Target: the C-terminal domain-containing protein of the chromosomal replication initiator DnaA, from Hymenobacteraceae: METEVNLDFIQKTVAEYFQVSLDSLKAKTRKKEIVTARQVAMYFAKEFTSHSLKSIGYHFGGRDHSTVIHSVQTVSDLIDTDKKFKASIQELQKKFKSKAG
Starting binder, a minibinder of 89 residues: HHHEEEGEEGEEEGEDAALFAAALSTLEGLLRFYRFVARMMRRAFLSMLRLARNLRSPRARQEFRNAFQDYRFLRAMLARLRARIRRFQ

Structure prediction before any mutation:
């Protein structure tokens, strides 16, 4: 009942929002829409869980710490520069700020 | 430990890795990344301080270990980034 936000929930929620498959978030594809969704999922993983950068990378297809950090930076920068993207992130963020309460 | 570091092979050119390499190819990109890594390191350090106030539960101790692991990694990365930045000067 007091459900914490975990990596599975983040991955499923972001995959659904961007209409990509859950498996694609762990793949190494270069499709831009999938890369964006994956970077967003890593951003929320870092913001809303206590997982280490290493653990986050592991859950996203064995990605390196540096890639995780840069993905988080990329999303943070887009939030600051793209009004529509910021609105999308805020909409998604509501799903993670809702708690089992 | 030998030569078992698995590089990405075949079709594993993630666009995110290419974007990362491009970001580090200019001084401006490198400084922006350095500042971002420094902010993350500070957040990890502050998390360690908050958690250290009450380490009674195994969960709190695990969270502290996770933050400490990040802190050490980020600190080492800042040192490497500082060296790269100096080469631009």
């Amino acid at each position: 009942m007091e459900t914490e936000v975990n990596l599975d929930f983040i991955q499923k929620t972001v995959a659904e929002y961007f209409q990509v498959s859950l498996d694609s978030l762990k793949a190494k594809t270069r499709k831009k829409e999938i890369v964006t969704a994956r970077q967003v999922a890593m951003y929320f993983a870092k913001e809303f869980t206590s997982h280490s950068l290493k653990s986050i990378g592991y859950h996203f297809g064995g990605r390196d710490h540096s890639t995780v950090i840069h993905s988080v930076q990329t999303v943070s920068d887009l939030i600051d520069t793209d009004k529509k993207f910021k609105a999308s992130i805020q909409e998604l963020q509501k799903k993670f700020k809702s708690k089992a309460g | 430990h030998h030569h078992e570091e698995e590089g990405e092979e075949g079709e594993e050119e993630g666009e995110d890795a290419a974007l990362f390499a491009a970001a580090l190819s200019t001084l401006e990109g490198l400084l922006r990344f350095y500042r971002f890594v420094a902010r993350m390191m500070r957040r990890a350090f502050l998390s360690m301080l908050r958690l250290a106030r009450n380490l009674r539960s195994p969960r709190a101790r695990q969270e502290f270990r996770n933050a400490f692991q990040d802190y050490r990694f980020l600190r080492a990365m800042l040192a490497r980034l500082r060296a790269r930045i100096r080469r631009f000067q």
No laboratory measurements are used here; the structures and the binding effects alike are computational predictions.

Problem: The starting design is the first working design, the one each new variant is compared with. This step makes three swaps: A23L in helix 1, and E63N and D70N in helix 3. Two of them replace an acid with its neutral amide. What does that do to predicted binding?

Solution: The variant is far less likely to bind, by the model, so the working design stays as it is. Binder D70 starts with a salt bridge to target K46, contacts with target S52 and L53, and a side-chain hydrogen bond to the backbone of L53. N70 keeps all of these except the salt bridge, and binder R43 now has its like charge close to K46. N63 has only a light contact with target S50, and L23 touches target H70 and Q73 lightly where A23 rested firmly on H70. Losing the negative charge opposite K46 is a likely part of the drop, though the three swaps are not separated.

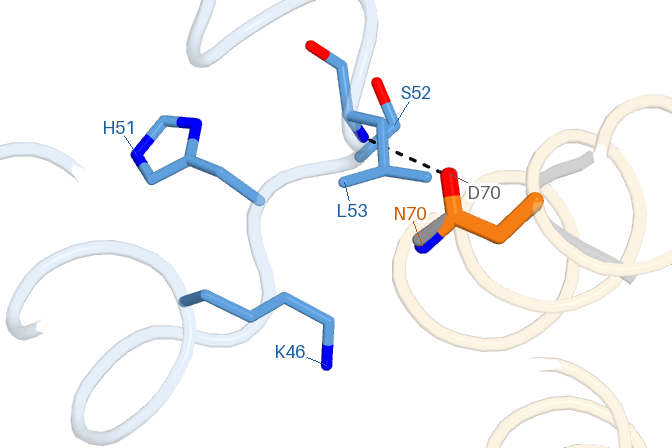
Close-up of D70N, with the old side chain in gray, the new one in orange and target residues K46, H51, S52 and L53 in blue. Each close-up shows one of several predicted models, with close polar atoms joined by dashes; only those that persist from model to model count as bonds in the text.

Problem: From the same working design, the next step combines G14L in the loop before helix 1 with D70P and F73Y in helix 3. How well does helix 3 take a proline and a tyrosine?

Solution: Computed binding goes down sharply, and the working design is kept. The model does not place this variant reliably on the target, so there are no new contacts to compare. What is at stake is clear from the old ones: D70 holds K46 and L53, and F73 lies against target H65 and I69, while G14 has no steady contact. Proline cannot supply the backbone hydrogen bond that helices normally use, and it also removes the acid, so D70P is a plausible culprit. The group as a whole leaves that unproven.

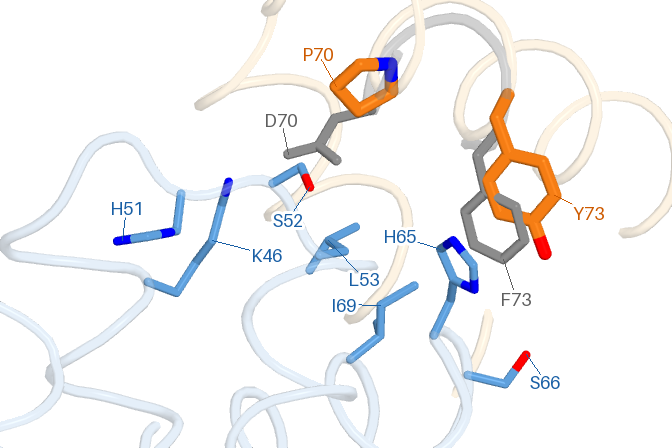
Close-up of F73Y and D70P, with the variant laid onto the earlier design's pose and target residues K46, H51, S52, L53, H65, S66 and I69 drawn.

Problem: Now two helix 3 residues both become aspartate: R59D and N66D. One swap reverses a charge, and the other adds one. Does the interface accept them?

Solution: It does not; the pair strongly underperforms in silico and is dropped. Binder N66 uses its side chain to hydrogen-bond to the backbone of target S50 and also rests on target S52. D66 keeps only the S52 contact. R59 had a light contact with target E4, and D59 has no steady contact at all. The whole pose shifts too: binder D16 loses its salt bridge with target R63 and its contact with T67, and binder Q69 loses its hydrogen bond to S52. An acid is a poor match for acidic E4, which may contribute, but the shift blurs any single cause.

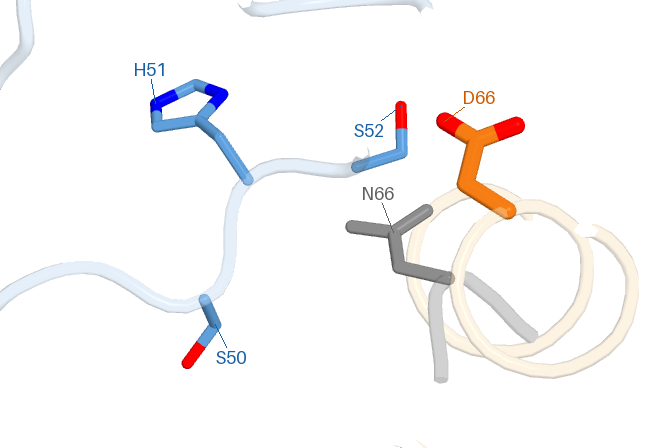
Close-up of N66D, with target residues S50, H51 and S52 drawn.

Problem: The next step lengthens an acid in helix 1, D16E, and trims an aromatic in helix 2, F36L. Both swaps keep the general character of the side chain. Is that enough?

Solution: Not in this pairing: the variant is less likely to bind, by the model, and the working design stands. D16 forms salt bridges with target R38 and R63 and touches T67; here E16 has a hydrogen bond to target Q39 instead. F36 lies against target I69, V72 and Q73, and L36 loses the I69 part. Elsewhere, binder F33 gains contact with Q73 while binder M77 loses S66. The lost salt bridges and the smaller side chain at 36 could each account for the decline.

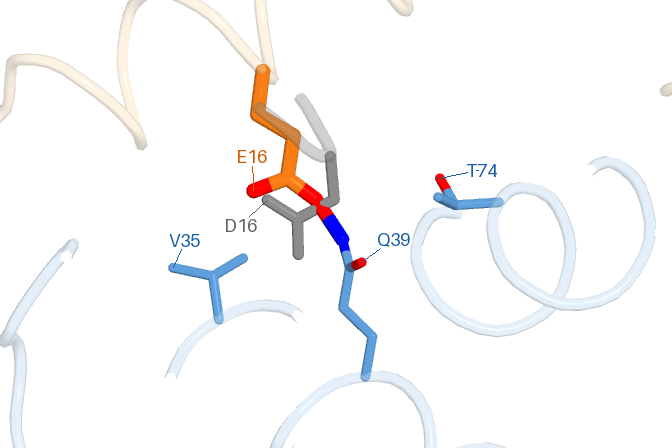
Close-up of D16E, with the old binder laid onto the new pose and target residues V35, Q39 and T74 drawn.

Problem: Two helix 2 residues nearly trade character in this step: R32I turns a charged side chain greasy, and F36R turns a greasy one charged. What happens to the prediction?

Solution: Computed binding falls a long way, and neither swap is carried forward. R32 makes a salt bridge with target D77 and a backbone hydrogen bond to Q73; I32 has no steady contact. R36 picks up a salt bridge with the same D77, but it keeps only Q73 of the three residues F36 covered, giving up I69 and V72. Binder M40 also loses its contact with K46. It seems that a new charge pair does not make up for the lost nonpolar contact.

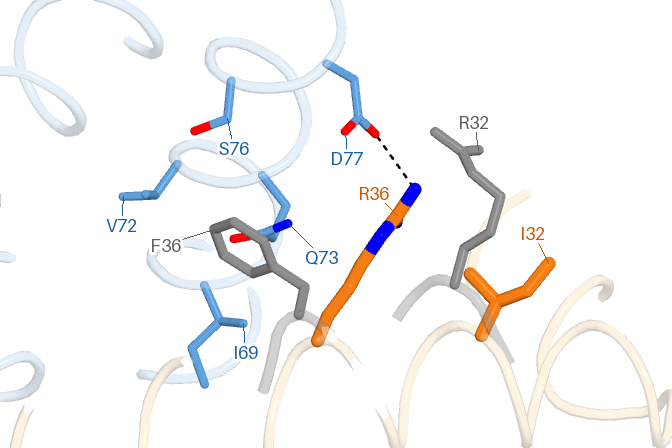
Close-up of F36R and R32I, with target residues I69, V72, Q73, S76 and D77 drawn.

Problem: D16E returns, this time with E9H in the N-terminal loop and F73Y in helix 3. Does the longer acid do any better in this company?

Solution: It does: the trio outperforms the working design in silico and becomes the new working design. E16 now keeps the salt bridges with target R38 and R63, still touches T67 and adds contact with R38. Y73 stays against H65 but gives up I69, and residue 9 has no steady contact before or after. Nearby, binder E13 gains a backbone hydrogen bond to R63, contact with R63, and a side-chain hydrogen bond to the backbone of D64. The fuller acid-to-arginine contact probably helps, but no variant isolates any of the three swaps.

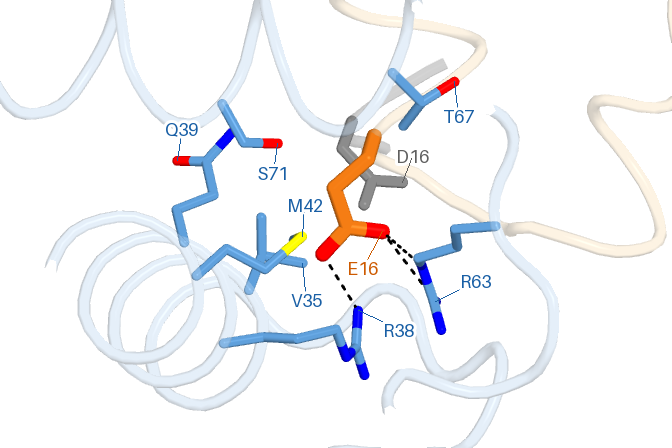
Close-up of D16E, with target residues V35, R38, Q39, M42, R63, T67 and S71 drawn.

Problem: Building on that design, this step makes F20L in helix 1 and V37T in helix 2. Is a smaller, non-aromatic side chain at position 20 a loss?

Solution: By the model, the pair is more likely to bind, and both swaps join the working design. F20 sits against target S66 and H70; L20 touches both and adds T67. T37 has the same light contact with I69 that V37 had. There are losses as well: binder E13 no longer hydrogen-bonds to T67, and binder R59 loses a salt bridge with target E2. Leucine may simply fit this spot better, although the contacts explain the gain only in part.

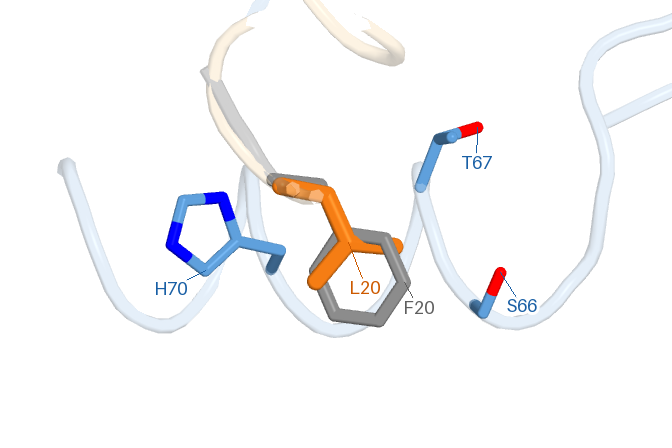
Close-up of F20L, with target residues S66, T67 and H70 drawn.

Problem: Position 20 changes again, to a charged residue: L20R, alongside R32L in helix 2 and M77I in helix 3. Arginine can reach much further than leucine. Does that pay?

Solution: The variant underperforms in silico, so L20, R32 and M77 remain. R20 does find partners: a salt bridge with target D64, a hydrogen bond to T67, and contact with S66 and H70. But L32 has only a backbone hydrogen bond to Q73 where R32 had a salt bridge with D77, and I77 touches S66 and I69 only lightly. Binder E13 gains a hydrogen bond to T67, while binder R59 loses its salt bridge with E4. The losses at 32 and 77 may outweigh what R20 gains.

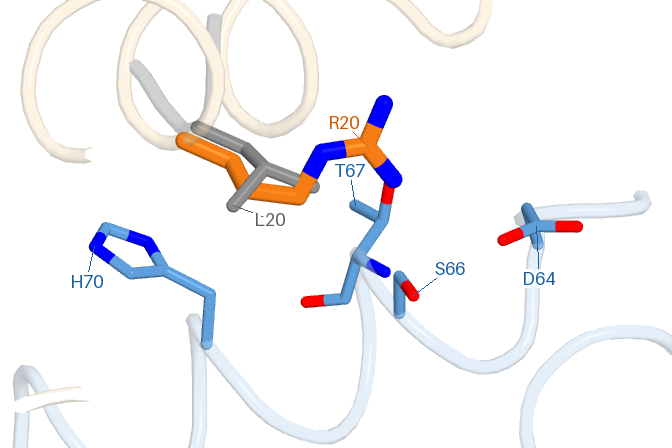
Close-up of L20R, with target residues D64, S66, T67 and H70 drawn.

Problem: This step swaps two acids for glutamine, E13Q in the loop and D70Q in helix 3, and shortens a helix 1 residue with L19V. Can a neutral, polar side chain stand in for an acid?

Solution: Computed binding drops heavily, and the working design is unchanged. Q70 touches only target L53, without the K46 salt bridge, the S52 contact or the hydrogen bond to the backbone of L53. Q13 keeps contact with R63 but loses both hydrogen bonds, to R63 and to D64. V19 has a light touch on H70 alone, where L19 also brushed V35 and Q39. Binder R59, E63 and N66 lose contacts with E4, S50 and S52. The missing charge at 70 is a likely contributor, within a broad loss.

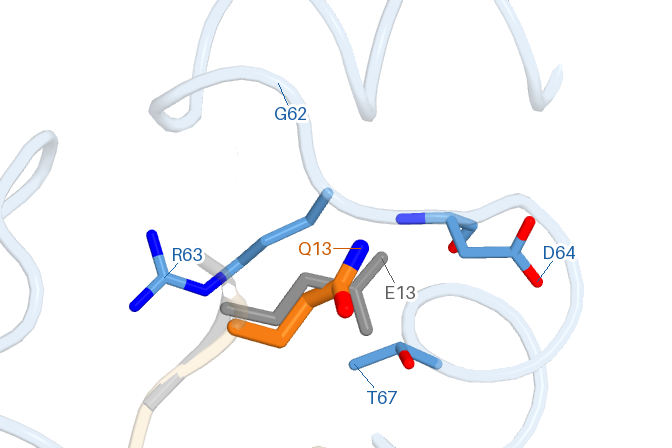
Close-up of E13Q, with target residues G62, R63, D64 and T67 drawn.

Problem: Next come E16P in helix 1 and F36K in helix 2. What do a proline and a lysine do at these two positions?

Solution: The pair is far less likely to bind, by the model, and is set aside. E16 touches R38 and M42 and forms salt bridges with R38 and R63; P16 merely grazes H70. K36 gains a salt bridge with D77 and touches D77 and Q73, but loses I69 and V72. The pose shifts, and binder E15, L20 and A23 lose contacts with V35, S66 and H70. Binder F33 and T37 gain contacts with Q73, and Y73 gains I69. Proline has no charge to offer the arginines, a likely part of the problem.

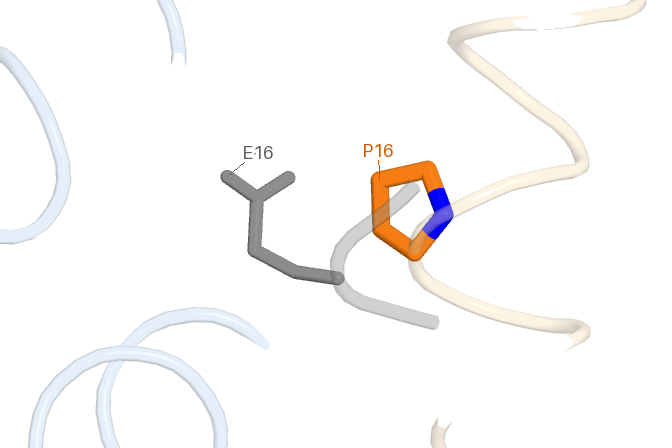
Close-up of E16P, with the old binder laid onto the new pose and no target residue close enough to be drawn.

Problem: Two small residues become polar: G14S in the loop and A23Q in helix 1. Does added polarity help, hurt or do neither?

Solution: Neither, in effect: computed binding holds about level, and the working design is retained. A23 rests on target H70, while Q23 hydrogen-bonds to H70 and Q73. S14 has light contacts with R63 and T67, much as G14 had with K28 and R63. The new hydrogen bonds may only replace what the old contact already gave.

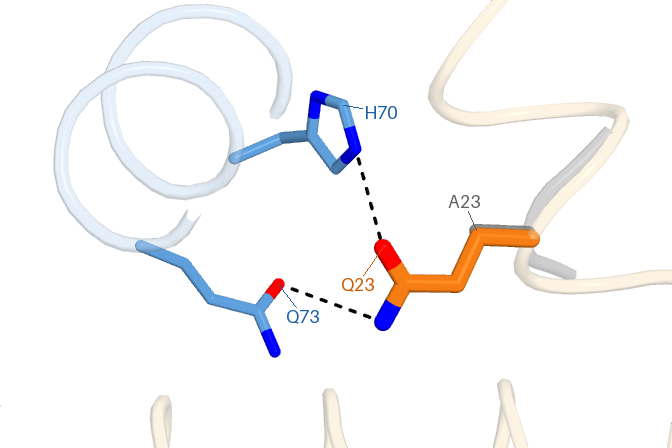
Close-up of A23Q, with target residues H70 and Q73 drawn.

Problem: F36V now puts a small nonpolar residue in helix 2, and R59M removes a charge from helix 3. Is being nonpolar enough at position 36?

Solution: The variant is less likely to bind, by the model, so F36 and R59 stay. V36 touches only Q73, losing I69 and V72. M59 has no steady contact, which ends the salt bridge with target E4. Binder M40 exchanges its K46 contact for one with V72. Valine is probably too small to cover what phenylalanine covers, though the loss at 59 comes along with it.

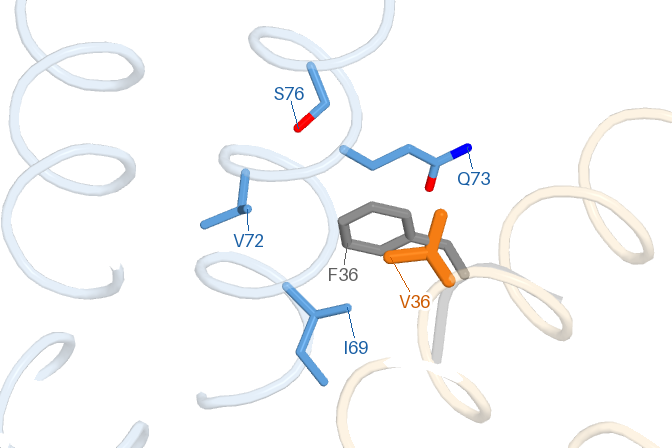
Close-up of F36V, with target residues I69, V72, Q73 and S76 drawn.

Problem: Three swaps make the surface more polar: L19T in helix 1, F33Q in helix 2 and E63H in helix 3. Can hydrogen bonds replace a phenylalanine?

Solution: The trio underperforms in silico and is not kept. F33 lies against target I69 and H70; Q33 has a hydrogen bond to H70 and no longer covers I69. H63 keeps its contact with S50 and adds a hydrogen bond, and T19 only brushes H70. Binder A23 loses H70 and binder M40 loses I69, while Y73 gains I69. Less nonpolar cover over I69 is a reasonable suspect.

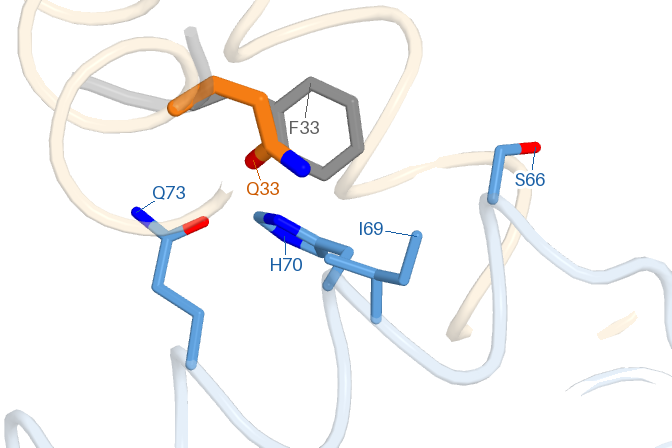
Close-up of F33Q, with target residues S66, I69, H70 and Q73 drawn.

Problem: Back in the N-terminal loop, E13T and G14S are made together. How much does the acid at 13 matter?

Solution: Little, it seems: the prediction is practically unchanged, and the working design stays. E13 has a backbone hydrogen bond to R63, a side-chain one to the backbone of D64, and contact with both residues; T13 has just a backbone hydrogen bond to R30. S14 touches K28 and R63 as lightly as G14. Binder R59 also loses its salt bridge with E4. Since E13 sits close to D64, a like charge, removing it may offset some of the losses.

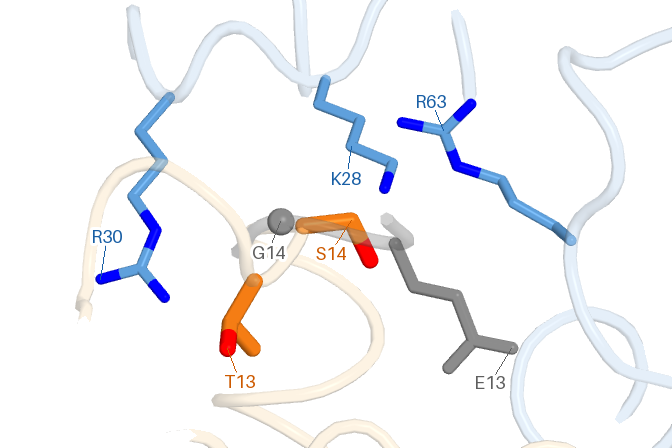
Close-up of E13T and G14S, with the old binder laid onto the new pose and target residues K28, R30 and R63 drawn.

Problem: A23Q comes back, now with Q69H in helix 3. Does a different partner change its effect?

Solution: Not noticeably; the variant performs about as well in silico as the working design, which is not replaced. Q23 again hydrogen-bonds to H70 and Q73. H69 has no steady contact, so the hydrogen bond from Q69 to target S52 is gone. That bond appears to count for little, unless Q23 is compensating.

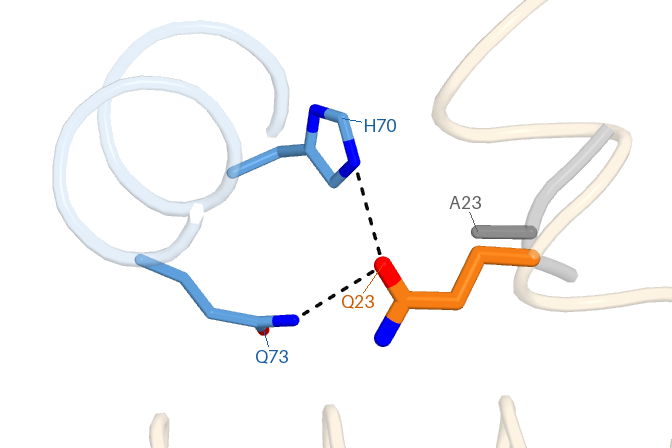
Close-up of A23Q, with target residues H70 and Q73 drawn.

Problem: This step enlarges one side chain and cuts another back: L19F in helix 1 and E63A in helix 3. Does either direction move the prediction?

Solution: Computed binding stays roughly where it was, and neither swap is adopted. F19 gains firm contact with target V35, in place of light touches on V35, Q39 and H70. A63 keeps only a faint contact with S50. A small gain may be cancelling a small loss, or both positions may matter little.

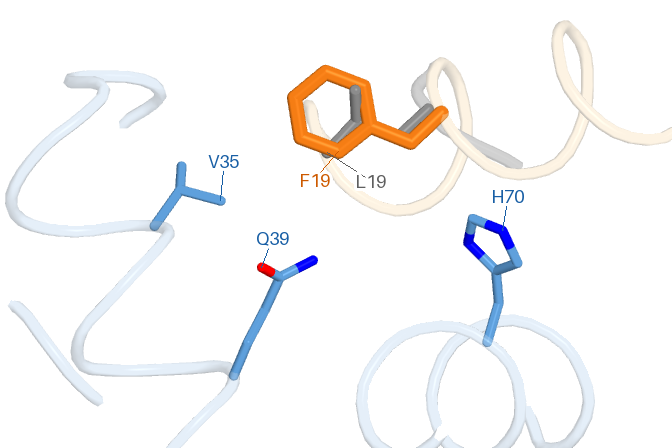
Close-up of L19F, with target residues V35, Q39 and H70 drawn.

Problem: E16W puts a large aromatic in helix 1, joined by G14Q in the loop and R59Y in helix 3. Can bulk do the work of an acid at 16?

Solution: The variant is much less likely to bind, by the model, and the working design holds. W16 touches plenty of the target, namely V35, Q39, T74 and V75, but has no salt bridge with R38 or R63. The pose shifts; Q14 and Y59 have no steady contact, and binder E15 and A23 lose V35 and H70. Binder E12 gains R30, and Y73 gains I69. Tryptophan cannot pair with the arginines by charge, which probably hurts.

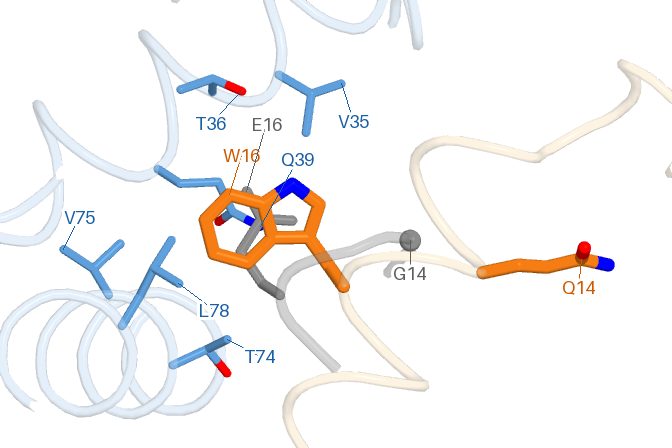
Close-up of E16W and G14Q, with the old binder laid onto the new pose and target residues V35, T36, Q39, T74, V75 and L78 drawn.

Problem: Two neighboring loop acids go at once: E12G and E13T. Does the loop need them?

Solution: Apparently not, since predicted binding is about the same; the working design remains. G12 keeps light contacts with K28 and G61, missing only R63. T13 lightly touches R63 and loses the hydrogen bonds. As the like charge near D64 also disappears, gains and losses may roughly balance.

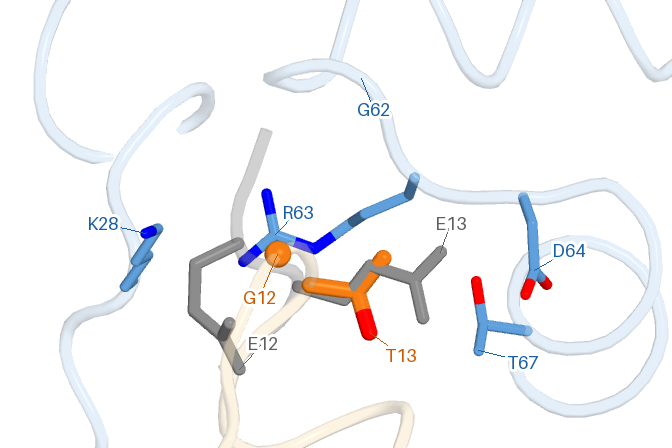
Close-up of E13T and E12G, with target residues K28, G62, R63, D64 and T67 drawn.

Problem: L19M in helix 1, F36A in helix 2 and D70L in helix 3 are combined. What follows from a much smaller side chain at 36 and a greasy one at 70?

Solution: Computed binding goes down by a large margin, and the swaps are rejected. L70 touches only L53, losing K46, S52 and the hydrogen bond. A36 reaches only Q73. M19 gains contact with Q39, and Y73 gains I69, but binder Q69 loses its hydrogen bond to S52 and L74 loses L53. Leucine cannot answer the charge of K46, and alanine offers little surface; both probably contribute.

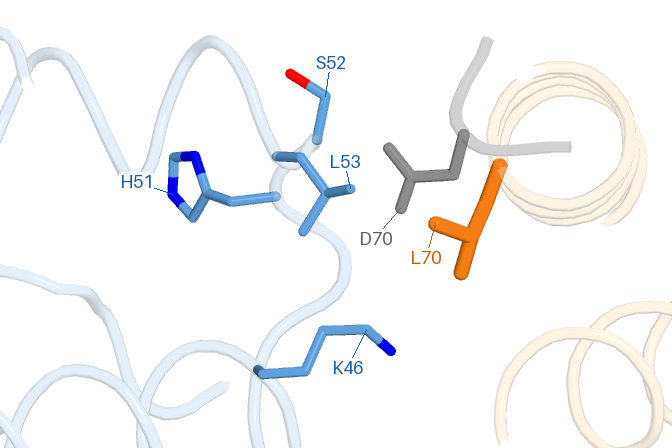
Close-up of D70L, with target residues K46, H51, S52 and L53 drawn.

The best design overall is the working design set by F20L and V37T. It carries E9H, D16E, F20L, V37T and F73Y, and it outperforms the start in silico: HHHEEEGEHGEEEGEEAALLAAALSTLEGLLRFYRFTARMMRRAFLSMLRLARNLRSPRARQEFRNAFQDYRYLRAMLARLRARIRRFQ

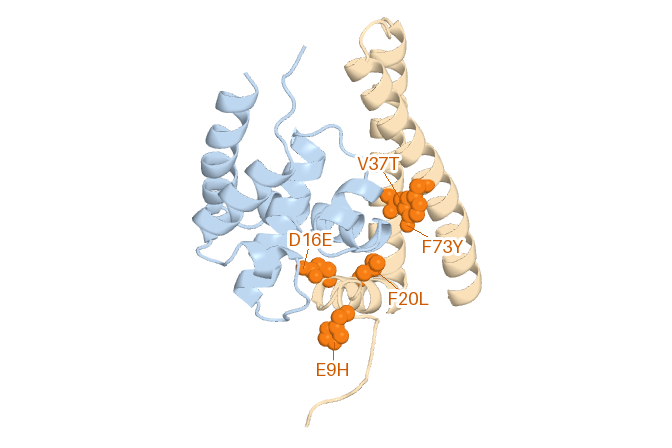
The whole final complex, with the target in pale blue, the binder in pale orange and the side chains that differ from the start as orange spheres.

What the predictions favor is a greasy center with well-placed charges around it. At binder position 70, keep aspartate, facing target K46 and L53: asparagine, proline, glutamine and leucine all come with large drops, though always beside other swaps. At 16, keep an acid that can pair with R38 and R63. Glutamate appears in both a losing and a winning group, so its contacts matter as well as its identity, and proline and tryptophan fare badly in company.

At 36, keep phenylalanine over I69, V72 and Q73; leucine, valine, alanine, lysine and arginine all sit in weaker predicted variants. Phenylalanine at 33 and leucine at 20 also look worth keeping, on thinner evidence. At 32, arginine suits D77, and both greasy replacements belong to losing groups. N66 deserves care, since its one swap accompanies a large drop.

The loop acids at 12 and 13 look more forgiving, as do positions 14, 19, 23, 63 and 69, where at least one swap leaves the prediction level. Above all, avoid removing the acids that face K46, R38 and R63, or trading the nonpolar cover over I69 for charge.